Scientist: The target is a short-chain alcohol dehydrogenase like protein from Alphaproteobacteria: MNKELFDFTGKRVLVTGGSRGLGLEIAKAFSFAGANVVISGRNAEALNEIQTEQQDRGLMLRVLAADLIDEAEALAFKSSELLGGLDILVHAAGVRDRRGTLDMSPADFSAIVDVNLAAAYRLARAALPLLQRSQSGRLIFVTSIAASIARAPDPAYTAAKGGLSALTRSLAVEFGAENLTVNSIAPGWFATEPNQLLADDPKVQDFVHMRIPLKRWGRPEELAPAALFLASPAASFVNGATVTVDGGMSAQM

The starting minibinder is: SKQEAEALARLAELQAQIDDIISDLLENAGTEDSNGEMPPDDWAELSEAADEFFEVVEARRRRLQ

Colleague: All structures and outcomes here are model-based predictions, untested by experiment.

Scientist: Could proline in place of Asp20, alanine in place of Ser47 and leucine in place of Phe53 give the binder a tighter hold?

Colleague: No, a far looser predicted hold, with no reliable placement on the target. Binder Asp20 normally forms salt bridges with target Arg96 and Arg98, Ser47 hydrogen-bonds to target Lys203, and Phe53 rests against target Phe207. Proline removes the charge and may distort the first helix, though the swaps aren't separated.

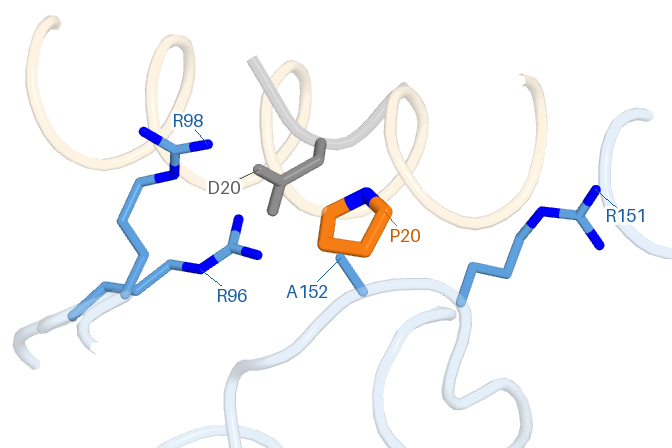
Proline (new, orange) in place of Asp20 (old, gray), overlaid on the earlier pose, with target Arg96 and Arg98 in blue. The close-ups each come from a single predicted structure, whose polar contacts are dashed; the text goes by what most predictions agree on, which may be fewer bonds.

Scientist: Would arginine in place of Gln15, phenylalanine in place of Asp20 and aspartate in place of Glu27 be a step backward for this binder?

Colleague: Yes, predicted binding worsens greatly, and no clear complex emerges. Originally, binder Gln15 touches target Phe207 and Arg211, and Glu27 hydrogen-bonds to target Tyr157. Adding a positive charge and removing Asp20's negative one may both be costly near the target's arginines.

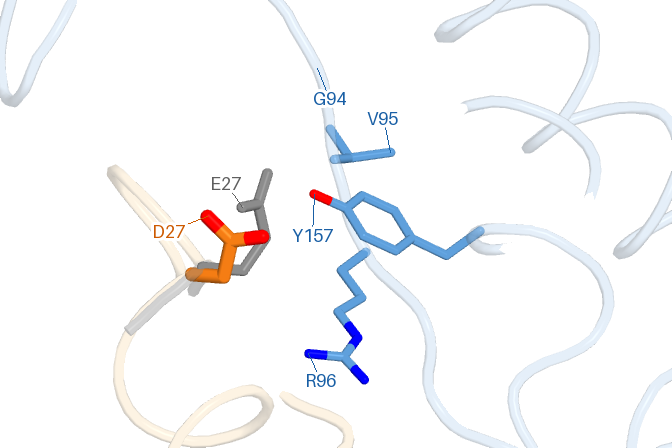
Aspartate in place of Glu27, overlaid on the earlier pose, with target Arg96 and Tyr157.

Scientist: Tell me what phenylalanine in place of Ile22, methionine in place of Ser23 and histidine in place of Glu32 do to the binder's affinity.

Colleague: They lower predicted affinity sharply, leaving the new contacts uncertain. Binder Ile22 lies against target Trp189 and Phe207, Ser23 hydrogen-bonds to that tryptophan, and Glu32 to the backbone of target Arg42 and Asn43. Crowding around the tryptophan is one possible cause.

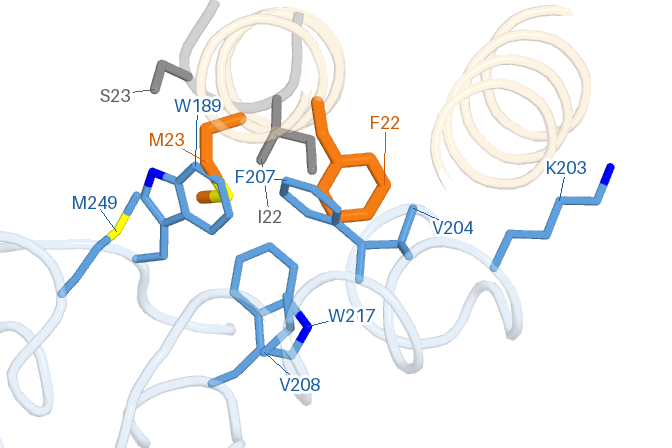
Phenylalanine in place of Ile22 and methionine in place of Ser23, overlaid on the earlier pose, with target Trp189 and Phe207.

Scientist: Could arginine in place of Gln15, leucine in place of Asp51 and tyrosine in place of Phe54 tighten the binder's hold?

Colleague: No, the modelled hold is much looser, with no dependable arrangement. Leucine cannot keep binder Asp51's salt bridge to target Lys203, and tyrosine adds a hydroxyl where Phe54 meets target Asp206, Phe207 and Met210. Any of the swaps could be responsible.

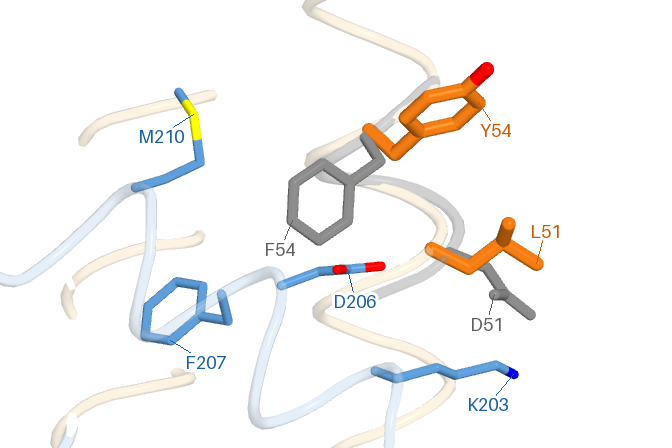
Tyrosine in place of Phe54 and leucine in place of Asp51, overlaid on the earlier pose, with target Lys203, Phe207 and Met210.

Scientist: Would alanine in place of Asp24 set the binder back?

Colleague: No, it is a predicted step forward and becomes the best design so far. The aspartate touches target Arg98 without a salt bridge, while alanine contacts both Arg96 and Arg98. A small, helix-favoring residue may fit better here, even though binder Asp19 loses its salt bridge to target Arg151.

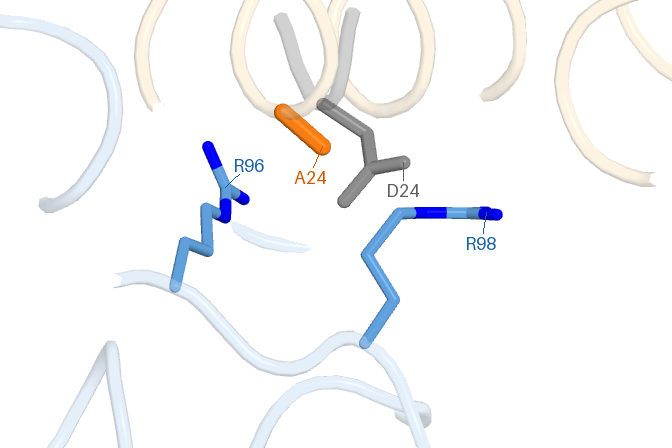
Alanine in place of Asp24, with target Arg96 and Arg98.

Scientist: Tell me what proline in place of that new Ala24 does to affinity.

Colleague: It lowers computed affinity greatly. Alanine's fit against the target arginines gives way to no clear docking. Proline lacks the backbone hydrogen that helices use for bonding, so it probably disturbs this one. Alanine stays.

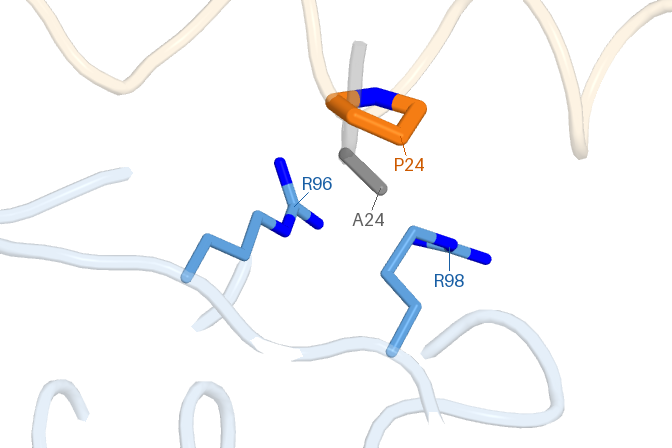
Proline in place of Ala24, with target Arg96 and Arg98.

Scientist: Could lysine in place of Leu25 give the binder a tighter hold?

Colleague: No, a far looser hold is expected, and the variant cannot be placed reliably. Binder Leu25 sits against target Leu198, a hydrophobic contact that probably tolerates a charge poorly.

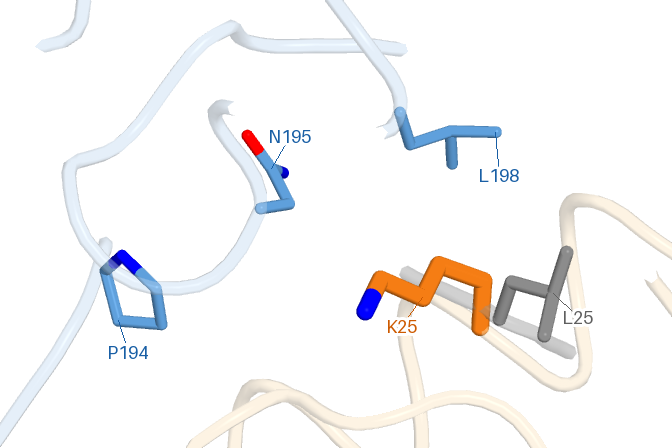
Lysine in place of Leu25, overlaid on the earlier pose, with target Pro194, Asn195 and Leu198.

Scientist: Would leucine in place of Ala50 be a step backward for the binder?

Colleague: No, a large predicted step forward, making this the best design so far. From the second helix, alanine reaches only target Lys203, while leucine also reaches Val204 and Phe207. It likely fills hydrophobic space that alanine leaves open.

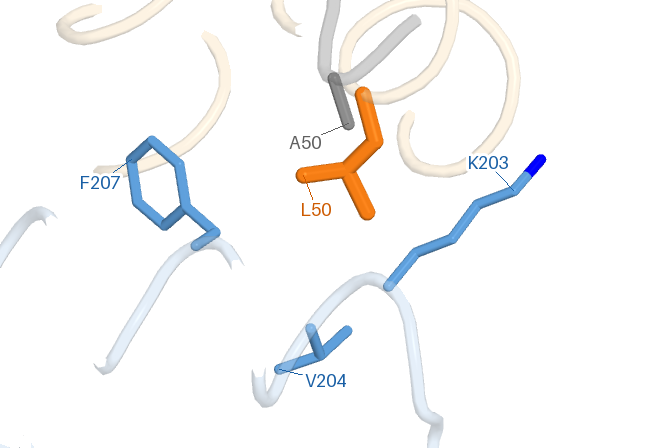
Leucine in place of Ala50, with target Lys203, Val204 and Phe207.

Scientist: Tell me what aspartate in place of Glu27 does to the binder's affinity on its own.

Colleague: It leaves predicted affinity about unchanged. The shorter side chain keeps the hydrogen bond to target Tyr157, loses contact with target Gly94 and Val95, and gains a salt bridge to neighboring Arg96. These changes may cancel out, and glutamate stays.

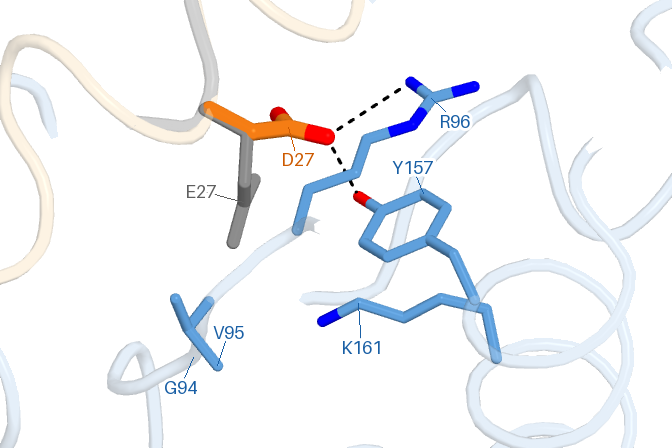
Aspartate in place of Glu27, with target Gly94, Val95, Arg96 and Tyr157.

Scientist: Could phenylalanine in place of both Leu25 and Asn28, with methionine in place of Ser47, tighten the binder's hold?

Colleague: Yes, the predicted hold is tighter, and all three join the best design so far. Binder Phe25 keeps leucine's contact with target Leu198 and adds Asn195. Binder Phe28 gives up asparagine's hydrogen bond to the target Arg96 backbone and finds no lasting partner. Binder Met47 only grazes target Asp201, Lys203 and Val204, where serine by now has no steady contact. Broader packing at position 25 may help, but no variant isolates it.

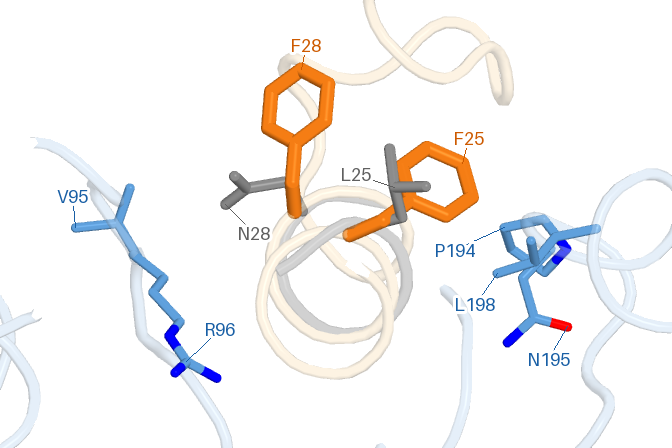
Phenylalanine in place of Leu25 and Asn28, with target Arg96, Asn195 and Leu198.

Scientist: Would glutamate in place of Asp20, valine in place of Ala24 and serine in place of Leu50 set the binder back?

Colleague: Yes, modelled binding worsens severely, with no trustworthy complex. Glutamate could misalign the salt bridges to target Arg96 and Arg98, valine suits helices less than alanine, and serine is probably too small and polar to replace leucine against target Val204 and Phe207. Their separate shares are unknown.

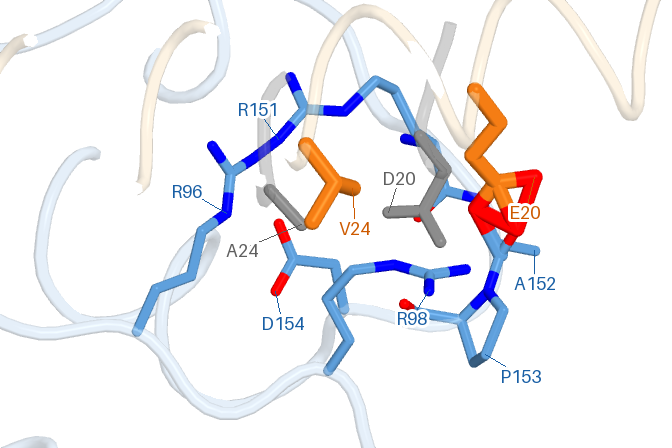
Glutamate in place of Asp20 and valine in place of Ala24, with target Arg96, Arg98 and Asp154.

Scientist: Tell me what arginine in place of Leu50 does to the binder's affinity.

Colleague: It lowers expected affinity steeply, and the binder's position becomes uncertain. Where leucine meets target Val204 and Phe207, arginine would bring a positive charge onto a hydrophobic patch beside target Lys203, probably a poor match for both.

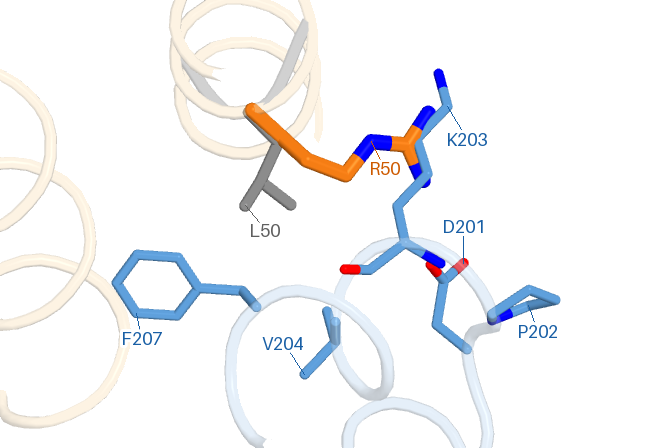
Arginine in place of Leu50, overlaid on the earlier pose, with target Lys203, Val204 and Phe207.

Scientist: Could tyrosine in place of Phe25, arginine in place of Leu26 and serine in place of Ala29 give the binder a firmer hold?

Colleague: No, the computed hold is far looser. Binder Tyr25 adds a hydrogen bond to the backbone of target Pro194, and Arg26 adds one to that of target Gly188 while staying against Trp189 and Trp217. Binder positions 26 and 29 both lose contact with target Asn195. Burying a charge in leucine's place may cost more than the new bonds repay, though the other swaps could contribute.

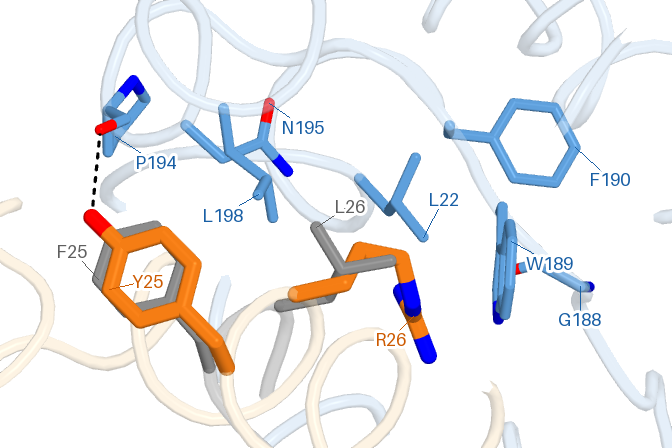
Arginine in place of Leu26 and tyrosine in place of Phe25, with target Gly188, Trp189, Pro194 and Asn195.

Scientist: Would tyrosine in place of Leu46 be a step backward for the binder?

Colleague: Yes, predicted binding is much worse, with no settled placement. Binder Leu46 only brushes target Leu198 and Val204, so its contacts don't explain a loss this large. Perhaps the ring has no room.

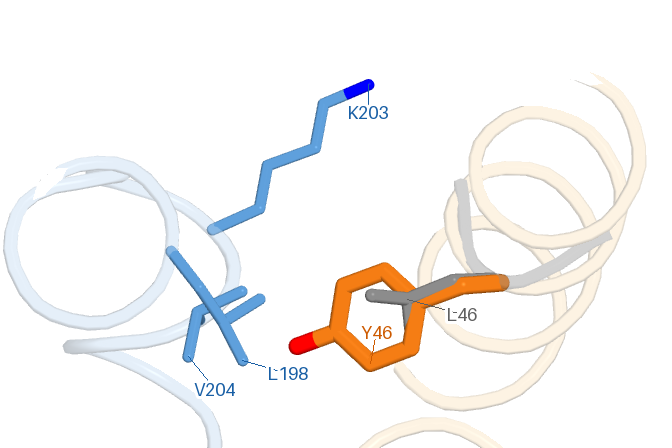
Tyrosine in place of Leu46, overlaid on the earlier pose, with target Leu198 and Val204.

Scientist: Tell me what glutamine in place of Asp19, histidine in place of Phe25 and asparagine in place of Leu26 do to the binder's affinity.

Colleague: They lower predicted affinity. Binder Gln19 trades a salt bridge with target Arg211 for a hydrogen bond, and His25 loses contact with target Asn195. Binder Asn26 hydrogen-bonds to target Asn195 and the backbone of Gly188 and Phe190, but leaves Trp217. The new polar contacts may not make up for the lost charge pairing and hydrophobic packing.

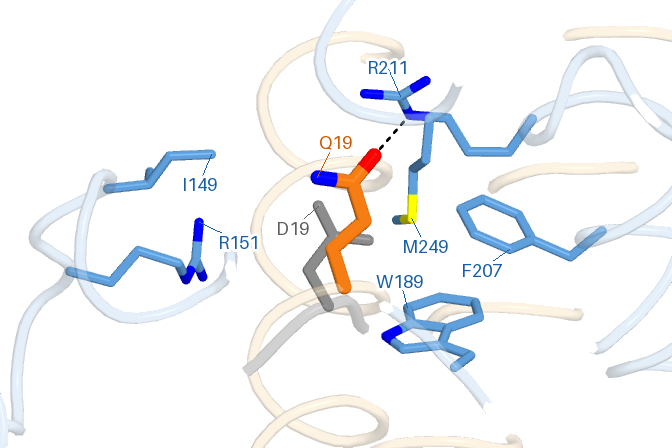
Glutamine in place of Asp19, with target Arg151, Trp189, Phe207 and Arg211.

Scientist: Could aspartate in place of Phe53 give the binder a tighter hold?

Colleague: No, the modelled hold is far looser, with no convincing complex. Binder Phe53 lies against target Phe207 and Met210, and a short, charged side chain probably cannot cover that nonpolar surface.

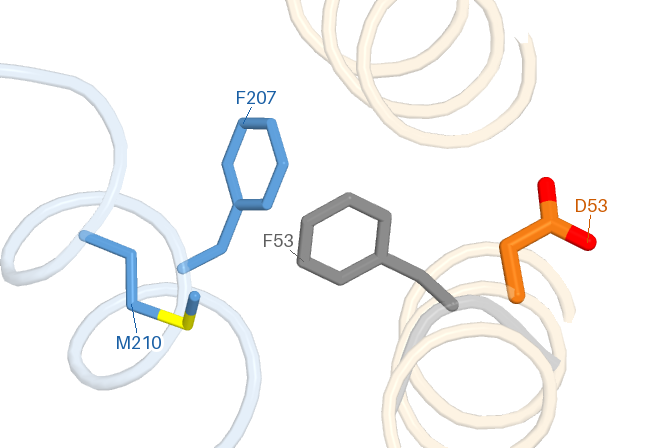
Aspartate in place of Phe53, overlaid on the earlier pose, with target Phe207 and Met210.

Scientist: Which variant ranks best overall?

Colleague: The one carrying Ala24, Phe25, Phe28, Met47 and Leu50, predicted to bind far better than the start: SKQEAEALARLAELQAQIDDIISAFLEFAGTEDSNGEMPPDDWAELMEALDEFFEVVEARRRRLQ

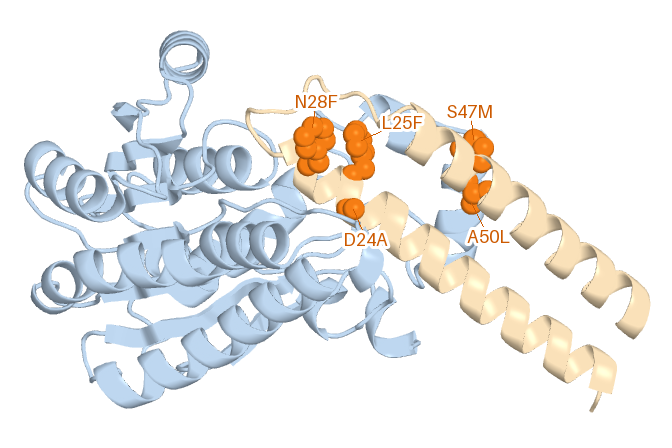
The final complex, with the target pale blue, the binder pale orange and side chains that differ from the start as orange spheres.

Scientist: What does this target want from a binder?

Colleague: The predictions favor hydrophobic side chains on both helices. Binder Leu50, Phe53 and Phe54 gather around target Phe207, while binder Ile22, Phe25 and Leu26 cover target Trp189, Leu198 and Trp217. Single swaps support this most directly at positions 25, 50 and 53.

Around that core, the favored design matches acids to the target's positive charges: binder Asp19 to Arg211, Asp20 to Arg96 and Arg98, Glu32 and Asp33 to Arg42, and Asp51 to Lys203. Either acid serves at binder position 27, facing target Tyr157. Yet a nearby arginine doesn't always call for an acid, since alanine outranks aspartate at binder position 24.

The predictions argue against proline within the first helix, tyrosine at binder position 46, and charges at positions 25, 50, 53 and possibly 26. They favor keeping hydrophobic packing over trading it for extra hydrogen bonds.